# A helical minibinder against a GntR-family regulator from Desulfopila

The target is a DNA-binding transcriptional regulator of the GntR family from Desulfopila, and the sequence may represent just one domain of it.

Target sequence: MLQNDKLIIEQPVPMRKQVYEHLRTQILNRTIEPSSRLVEAQIAKEIGISRTPVREALHLLEKDGFLESLPRVGYCVKKLAWDELDEIFEIRRVNELLACRWAMQKIDDIQLEKLERNLEKVKDGLRKDEPDIFLHYDEEFHEIIFEVAGSRHLFEICQQLRRLMLRYRAASIKSHETVKVALQGHETILQCLRSRDERGLEEAMTAHLEFSKQDIRKEALSGDIQE

Starting binder, 83 residues: MTKRLRDMTPGEAGDEIMRSFGGDISPQEFMLLFRVWKILKRAPDDPEERRRRYARLAENLGVSEEEVEAADRALREHPKWRR

The two are predicted to dock like this:
């Protein structure tokens, strides 16, 4: 008997996603400069596709903090002010510390092992001269902690603020030395979670976040951030 | 009236460390200075607790205790600390 169950087959990457990744890459590597205007029709013409997937990609880039919509201008590549960077990191510190404290009280051996494996993946990447894998494992490390904290609202807040910083973190995380120091920060956080050291956790998270901010300032800047 | 290092928020202290200790300090040097600043701010009058935390910090960062003590000295000698 012919059994033709409806299988939802994941299509090849949707056109909007391909446009999104293409533009995101150009923003991250500065092929498209900060404050540059992105015009839907021009992009559609240059790529040779319809305007709809371009419009959808531009909306996603705005949602993810790469673009901003300005009245009568359209979409522009977002330019971060120093005051805005400081503000975001202060809000992140408060919320991420709360998530870490709640996670510390709930985290079990299985979840600690997940974090340990995450650190080993980064160490393996450094050994293979592939420090750029850190961005993925950094996202995973914090996501595990935020999930363990057990609050959907706190999880969403923490993730949203981290997405706003994605462009700047990707641009700053390029060297073995930077990744090594960030990895040491994750190792310290994991040690504090394992030993239930609340004071050490607060100190380690605070230092890790400030390091990330200063690394963005130092490594990503060539006049990009307004005073 | 310049704000004292011990009275700064973490963000202000991070900015001041980068400004005062030069734009070319390494990622490791920044982390060391910032971690020592945090320890000094929290327990300014408990030298035994500081020494224990410095030993743990040295182990965690893979640096010598002499390097941690040098960072402590640099912060304590900073013009904005002693005021």
């Amino acid at each position: 008997m012919l059994q033709n169950d409806k299988l939802i087959i994941e299509q090849p990457v949707p056109m909007r996603k391909q446009v999104y990744e293409h533009l995101r890459t150009q923003i991250l590597n500065r092929t498209i400069e900060p404050s540059s205007r992105l015009v839907e029709a021009q992009i559609a013409k240059e790529i040779g596709i319809s305007r709809t997937p371009v419009r959808e990609a531009l909306h996603l880039l705005e949602k993810d903090g790469f673009l901003e919509s300005l009245p009568r201008v359209g979409y522009c590549v977002k330019k971060l002010a120093w005051d805005e960077l400081d503000e975001i990191f202060e809000i992140r510190r408060v919320n991420e510390l709360l998530a870490c404290r709640w996670a510390m009280q709930k985290i079990d051996d299985i979840q600690l092992e997940k974090l340990e494996r995450n650190l080993e993946k980064v160490k393996d990447g450094l050994r293979k001269d592939e420090p750029d894998i850190f961005l993925h494992y950094d996202e995973e490390f914090h996501e595990i902690i935020f999930e363990v904290a057990g609050s959907r609202h706190l999880f969403e807040i923490c993730q949203q603020l981290r997405r706003l910083m994605l462009r700047y973190r990707a641009a700053s995380i390029k060297s073995h030395e930077t990744v090594k120091v960030a990895l040491q920060g994750h190792e310290t956080i994991l040690q504090c979670l394992r030993s239930r050291d609340e004071r050490g956790l607060e100190e380690a998270m605070t230092a890790h976040l400030e390091f990330s901010k200063q690394d963005i300032r130092k490594e990503a800047l060539s006049g990009d951030i307004q005073e | 009236m310049t704000k004292r290092l011990r009275d700064m928020t973490p963000g202000e202290a991070g900015d001041e460390i980068m400004r005062s200790f030069g734009g070319d300090i390494s990622p490791q040097e920044f982390m060391l200075l910032f971690r020592v600043w945090k320890i000094l701010k929290r327990a300014p009058d408990d030298p035994e607790e500081r020494r224990r935390r410095y030993a743990r910090l040295a182990e965690n960062l893979g640096v010598s205790e002499e390097e941690v003590e040098a960072a402590d000295r640099a912060l304590r000698e900073h013009p904005k600390w002693r005021r």

The site is built from helices. The target's V181, A207 and F211 form a nonpolar patch, bordered by charged residues such as E177, R199, E203, E210, K213 and R217. The binder lays helix 2 across the patch, with helices 1 and 3 alongside. All structures and binding outcomes here are computed predictions, with no experimental measurements behind them.

Each round applies swaps to the running best, initially the starting binder. Swapped residues always belong to the binder.

## Round 1: G11→D

G11, in helix 1, grazes the target's E90, E210, K213 and Q214. G11→D yields a binder predicted to grip the target less firmly than the running best. The variant cannot be placed with confidence, so its contacts are unknown. An added carboxylate may be crowded here, or repelled by the nearby glutamates. Glycine stays.

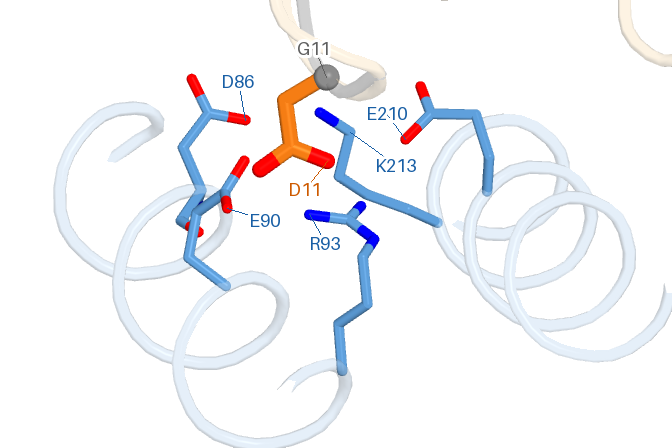
G11→D laid onto the earlier pose near the target's E90, E210 and K213, with the old residue gray, the new one orange and target residues blue. Throughout, dashed lines are the polar contacts of just the one model drawn; the text counts only contacts that most of the models share.

## Round 2: P27→K/F34→L/R53→D

In helix 2, P27 nestles against the target's E177, T178, V181 and F211, and F34 rests on its T206, A207 and E210. R53, in helix 3, forms a salt bridge with the target's E203 but also lies near its positive R199.

The variant's predicted grip is looser than before, and its pose is uncertain. Burying a lysine, losing an aromatic ring or bringing an acid toward E203 could each contribute. The swaps are dropped.

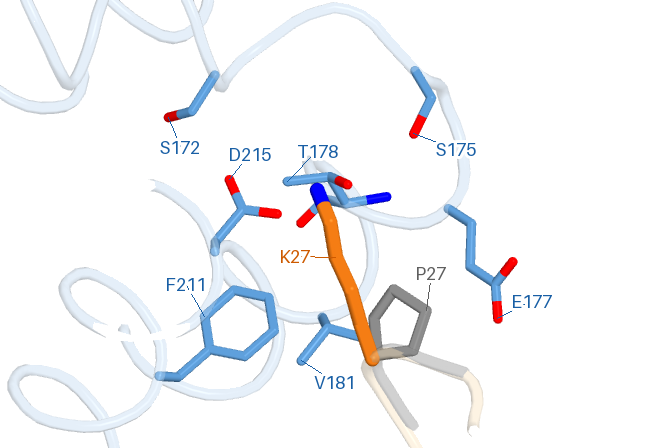
P27→K laid onto the earlier pose, with the target's E177, T178, V181 and F211.

## Round 3: N60→Q

N60, in helix 3, brushes the target's Q184 and T188. There is reason to expect that N60→Q makes binding stronger. Glutamine keeps those light contacts and also reaches the target's Q191. Its extra methylene may bring the amide closer to this polar edge, although such faint contacts only partly explain the gain. This variant becomes the running best.

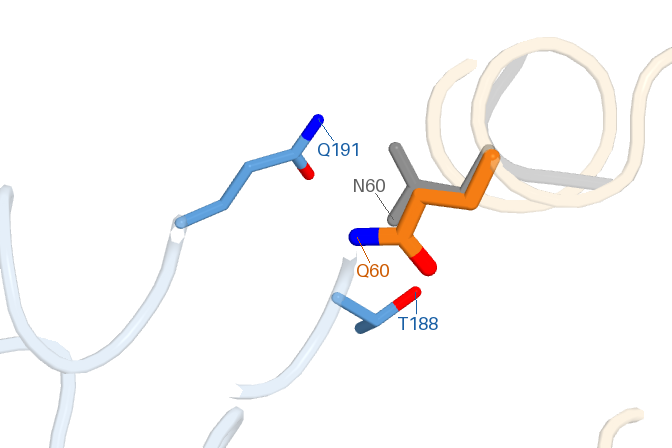
N60→Q beside the target's T188 and Q191.

## Round 4: D72→S

D72, in helix 4, has no lasting contact with the target. In comparison to the running best, the binder carrying D72→S shows a large predicted loss of affinity, and no reliable pose emerges. Interface contacts do not explain this; the aspartate may help hold the binder's own fold. It is retained.

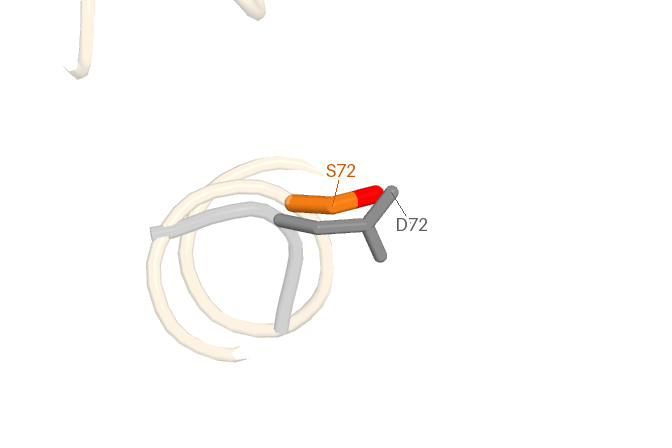
D72→S, with no target residue close enough to draw.

## Round 5: M18→I/K38→Q/E69→A

M18, in helix 1, leans on the target's Q214. K38, in helix 2, lies against the target's E203 and forms a salt bridge with its E202. E69, in helix 4, is clear of the interface.

As a result of these swaps, a great deal of predicted affinity is gained. I18 still meets Q214, and A69 stays away from the target. Q38 gives up the salt bridge but hydrogen-bonds to the backbone of E203 while still lying against that residue. An amide fixed to the backbone may anchor better than an exposed, flexible ion pair, but no swap is isolated. All three are carried forward.

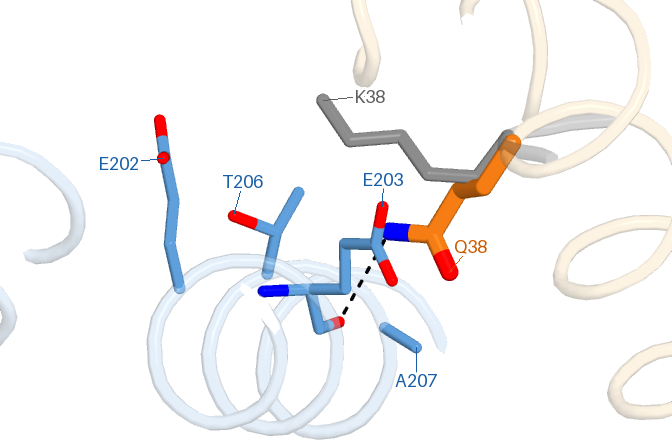
K38→Q with the target's E202, E203, T206 and A207.

## Round 6: Q38→A/R53→E/Q60→S

Q38 holds the backbone of the target's E203, R53 pairs with that residue's carboxylate, and Q60 skims the target's Q184, T188 and Q191. The swaps yield a binder that is expected to grip less firmly than the running best.

A38 only grazes E203, and E53 only grazes the target's R199. S60 gains a hydrogen bond to T188, while the binder's R42 loses its salt bridge to the target's E202. The loosened hold around E203 may outweigh the new bond. None of the swaps is kept.

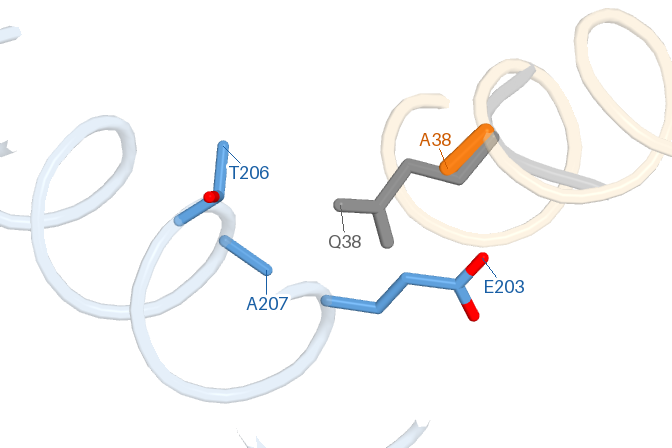
Q38→A with the target's E203, T206 and A207.

## Round 7: Q28→L

Q28, in helix 2, sits against the target's V181. The Q28→L variant's modelled grip is essentially no tighter or looser than before. Leucine makes the same contact, which suggests that glutamine's methylenes already supply enough nonpolar surface. Q28 remains.

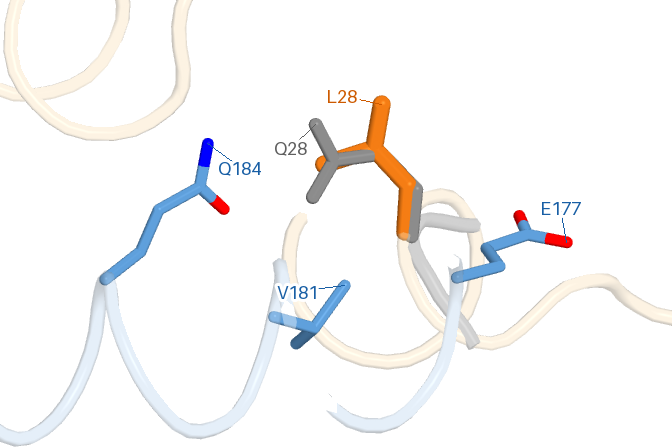
Q28→L near the target's E177, V181 and Q184.

## Round 8: L75→I

L75, in helix 4, does not engage the target. L75→I is expected to make binding neither appreciably stronger nor weaker. Isoleucine also stays off the interface, and the binder apparently accommodates either isomer. The running best is unchanged.

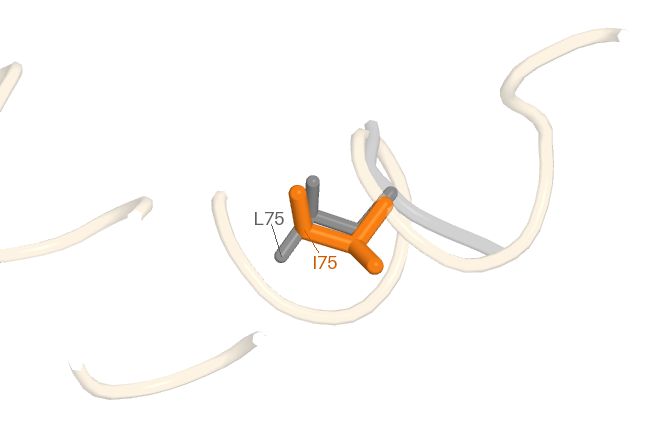
L75→I, with no target residue within drawing range.

## Round 9: P10→E/S26→V/F34→I

P10, in helix 1, rests on the target's T206. S26, in the loop before helix 2, has no persistent partner, and F34 covers the target's T206, A207 and E210. Compared with the running best, this variant shows a large loss of computed affinity.

E10 hydrogen-bonds to T206 and the backbone of A207, and lies against T206 and E210. V26 finds no partner, and I34 keeps only glancing contact with A207 and E210. The new bonds may not repay the lost aromatic surface and the cost of placing an acid beside E210. The set is discarded.

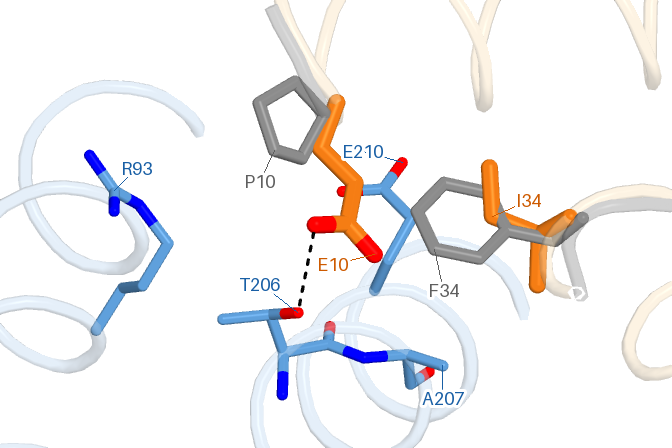
P10→E and F34→I with the target's R93, T206, A207 and E210.

## Round 10: M31→Q/Q38→A/R53→L

M31, in helix 2, spans the target's V181, A207 and F211, while Q38 and R53 both engage its E203. With these swaps, predicted affinity is lost.

Q31 keeps V181 and A207 but no longer reaches F211, and A38 and L53 both disengage. Elsewhere, the binder's Q60 gains a hydrogen bond to the target's Q191, and its R42 again loses the bridge to E202. A polar amide on the nonpolar patch and the missing Q38 bond are both plausible costs. The running best stands.

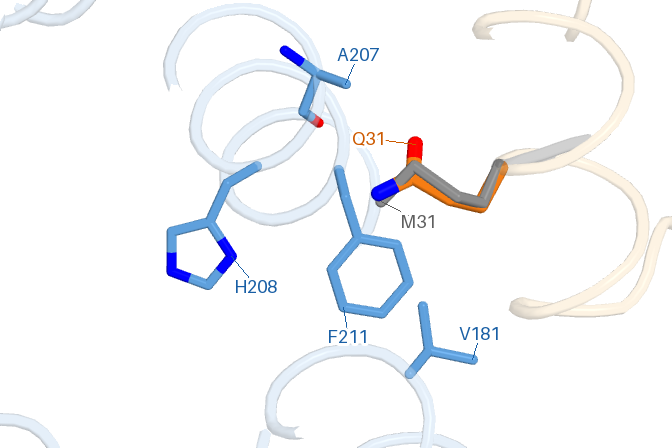
M31→Q with the target's V181, A207, H208 and F211.

## Round 11: E59→R

E59, in helix 3, makes no sustained contact with the target. E59→R yields a binder modelled to grip about as firmly as the running best. Arginine finds no partner either, so the charge reversal probably goes unfelt at the interface. It is not adopted.

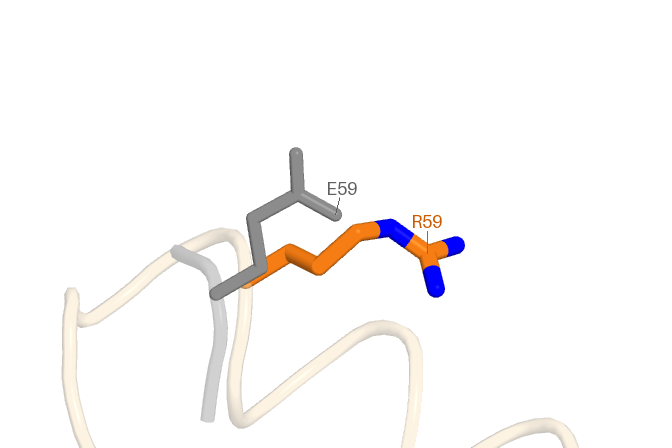
E59→R, with no target residue near enough to show.

## Round 12: P27→V/F34→I/R53→L

P27 fits against the target's E177, T178, V181 and F211, F34 covers its T206, A207 and E210, and R53 pairs with its E203. The variant's predicted grip is far looser than before, with no trustworthy pose. All the replacements are nonpolar, so the shapes of the proline and phenyl rings may matter beyond their hydrophobicity, though the swaps cannot be judged separately. None is carried forward.

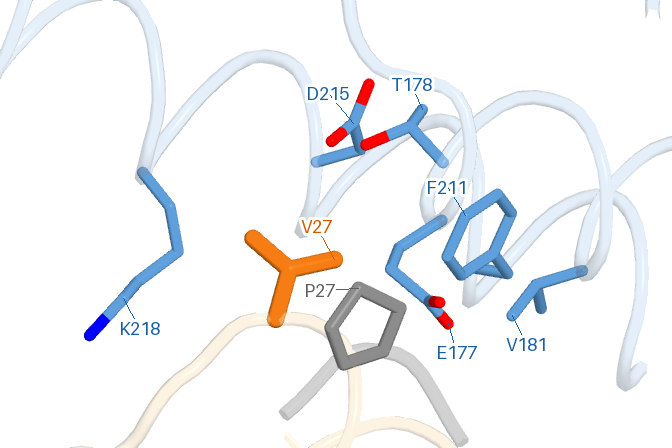
P27→V with the target's E177, T178, V181 and F211.

## Round 13: R6→E/R53→A

R6 lies in a loop clear of the target. R53 sits between an attraction to the target's E203 and a repulsion from its R199. There is reason to expect that R6→E/R53→A makes binding stronger.

Neither new residue holds a contact with the target. The binder's R42 settles against E203 and loses its bridge to the target's E202, so neither that bridge nor R53's seems essential. Relief of positive charge near R199 may help. Acids and leucine at position 53 would relieve it too, but they came with other interface swaps that may have masked any benefit. R6→E could also contribute, and both swaps join the running best.

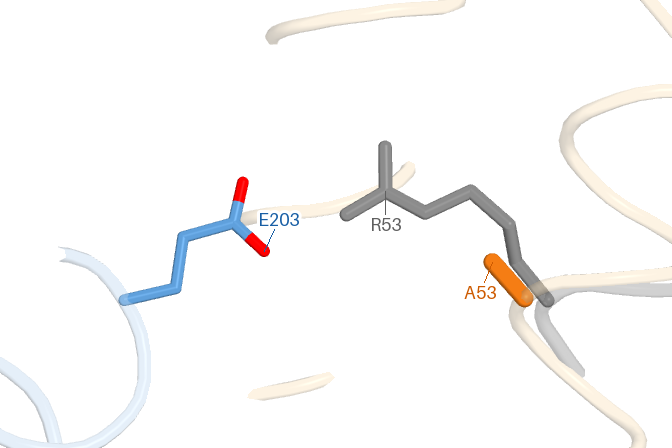
R53→A beside the target's E203.

## Round 14: D15→E/I18→N/F30→M

D15, in helix 1, forms salt bridges with the target's K213 and R217 and a hydrogen bond with its Q214, despite the nearby acids D86 and E210. I18 leans on Q214, and F30, in helix 2, lies across the target's E210, F211 and Q214. Against the running best, this variant shows a predicted loss of affinity.

E15 keeps only the bridge to R217, N18 just brushes Q214, and M30 retains Q214 alone. The binder's R42 also lies less closely against E203. Thinner polar and nonpolar contacts around Q214 probably share the cost. The swaps are dropped.

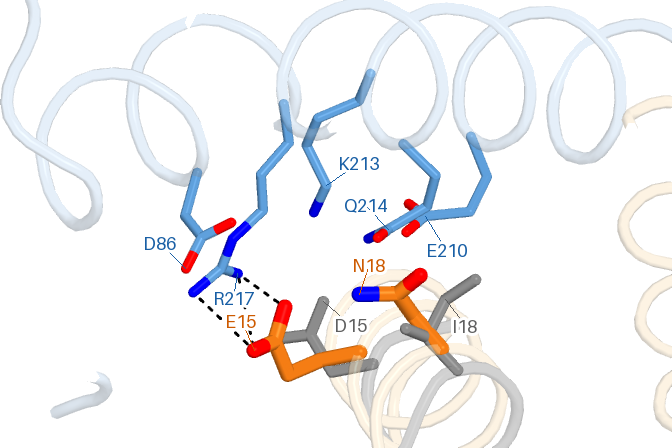
D15→E and I18→N with the target's E210, K213, Q214 and R217.

## Round 15: M31→I

M31 touches the target's V181, A207 and F211. As a result of M31→I, predicted affinity is neither notably gained nor lost. Isoleucine keeps V181 and A207 but falls short of F211. That contact therefore seems dispensable, and its loss alone is unlikely to explain round 10. Methionine stays.

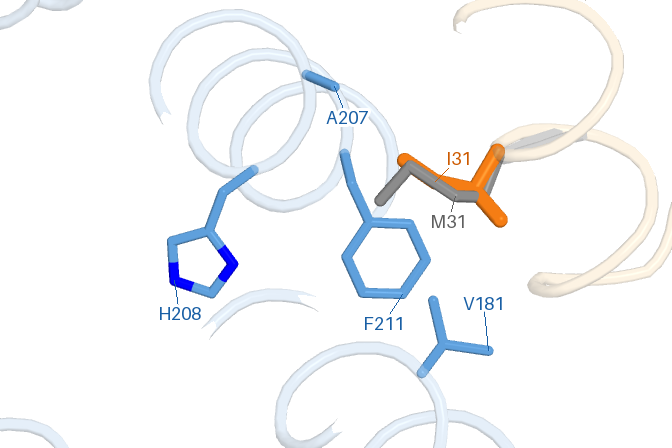
M31→I with the target's V181, A207, H208 and F211.

## Round 16: G11→A/I25→Q/P27→L

G11 grazes the target's E90, R93, E210 and K213. The loop residue I25 makes a backbone hydrogen bond to the target's K218, and P27 sits against its E177, T178, V181 and F211. The swaps yield a binder predicted to grip far less firmly than the running best.

A11 still makes only light contact, and Q25 loses the bond to K218. L27 gains a backbone hydrogen bond to E177 and meets E177, F211 and the target's D215, but leaves T178 and V181. The binder's Q60 settles onto the target's T188. The loop and the start of helix 2 may have shifted out of their snug fit. The set is discarded.

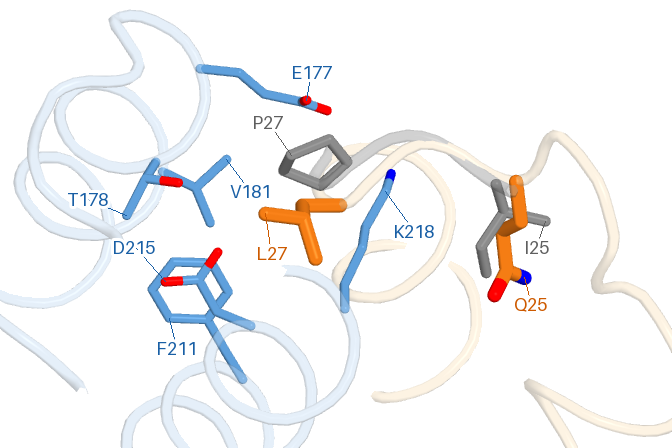
P27→L and I25→Q with the target's E177, V181, F211, D215 and K218.

## Round 17: S26→V

In the running best, S26 lightly touches the target's E177 and K218. The S26→V variant's grip is predicted to be looser than before. Valine brushes only E177, and the binder's R42 sits less snugly against the target's E203. Serine often caps the start of a helix with its hydroxyl, which valine cannot do, so helix 2 may be less well set. The same swap may have contributed in round 9. S26 is retained.

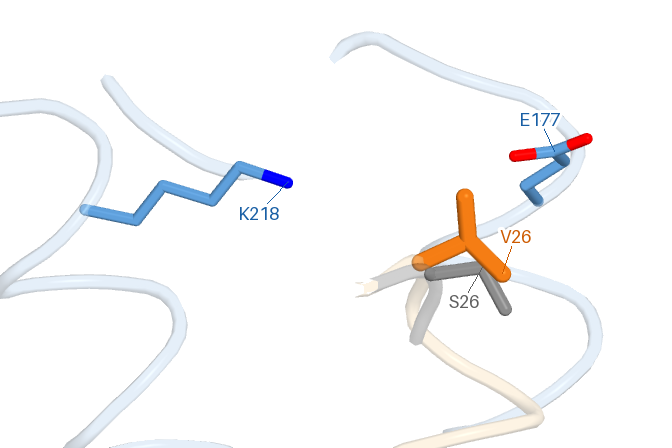
S26→V near the target's E177 and K218.

## Round 18: F34→Y

F34 lies over the target's T206, A207 and E210. F34→Y is expected to leave binding about as strong as it was. Tyrosine keeps the same contacts, and the binder's P10 now also rests on the target's R93. The ring probably does the work, with the hydroxyl merely tolerated. Phenylalanine stays.

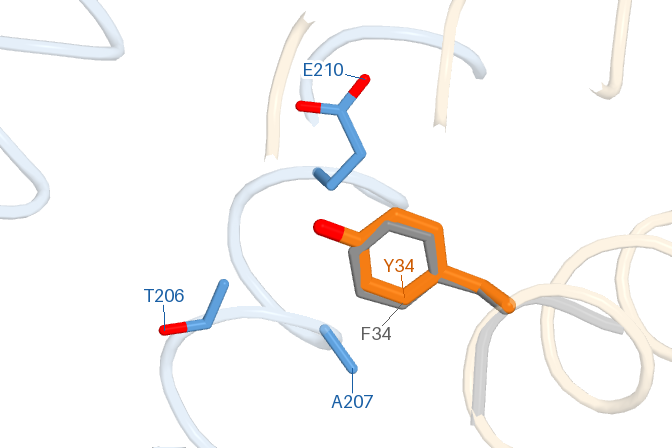
F34→Y with the target's T206, A207 and E210.

## The final design

The best design overall comes from round 13 and carries R6→E/M18→I/K38→Q/R53→A/N60→Q/E69→A. Its interface is modelled with confidence, and it is predicted to bind far more strongly than the starting binder.

Final sequence: MTKRLEDMTPGEAGDEIIRSFGGDISPQEFMLLFRVWQILKRAPDDPEERRRAYARLAEQLGVSEEEVAAADRALREHPKWRR

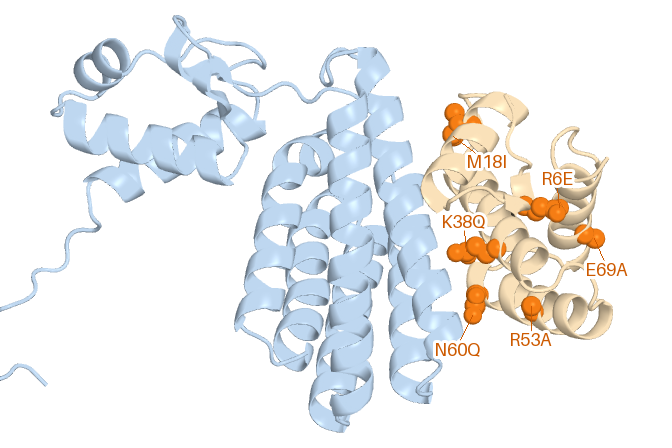
The final complex, with the target pale blue, the binder pale orange and side chains that differ from the start as orange spheres.

## What this target wants from a binder

The predictions favor a closely fitted nonpolar face on helix 2. The binder's P27, F30, M31 and F34 cover the target's V181, A207, F211 and their neighbors. Position 31 accepts methionine or isoleucine, position 34 phenylalanine or tyrosine, and position 28 glutamine or leucine. Every variant that replaces P27 or F30, or removes the ring at 34, fares worse, though always alongside other swaps.

Around this core, the predictions favor well-placed polar contacts. The binder's D15 meets the target's K213, Q214 and R217, with the nonpolar I18 beside it. Q38 bonds to the backbone of the target's E203, and R42 pairs with its side chain. The binder's E49 forms a salt bridge with the target's R199, while position 53 can be a small, neutral alanine. Glutamine is preferred to asparagine at 60, and the backbones of I25 and L61 bond to the target's K218 and Q184.

The single swaps predicted to weaken binding, and so best avoided, are aspartate at 11, valine at 26 and serine at 72, the last a reminder that residues away from the interface can matter too.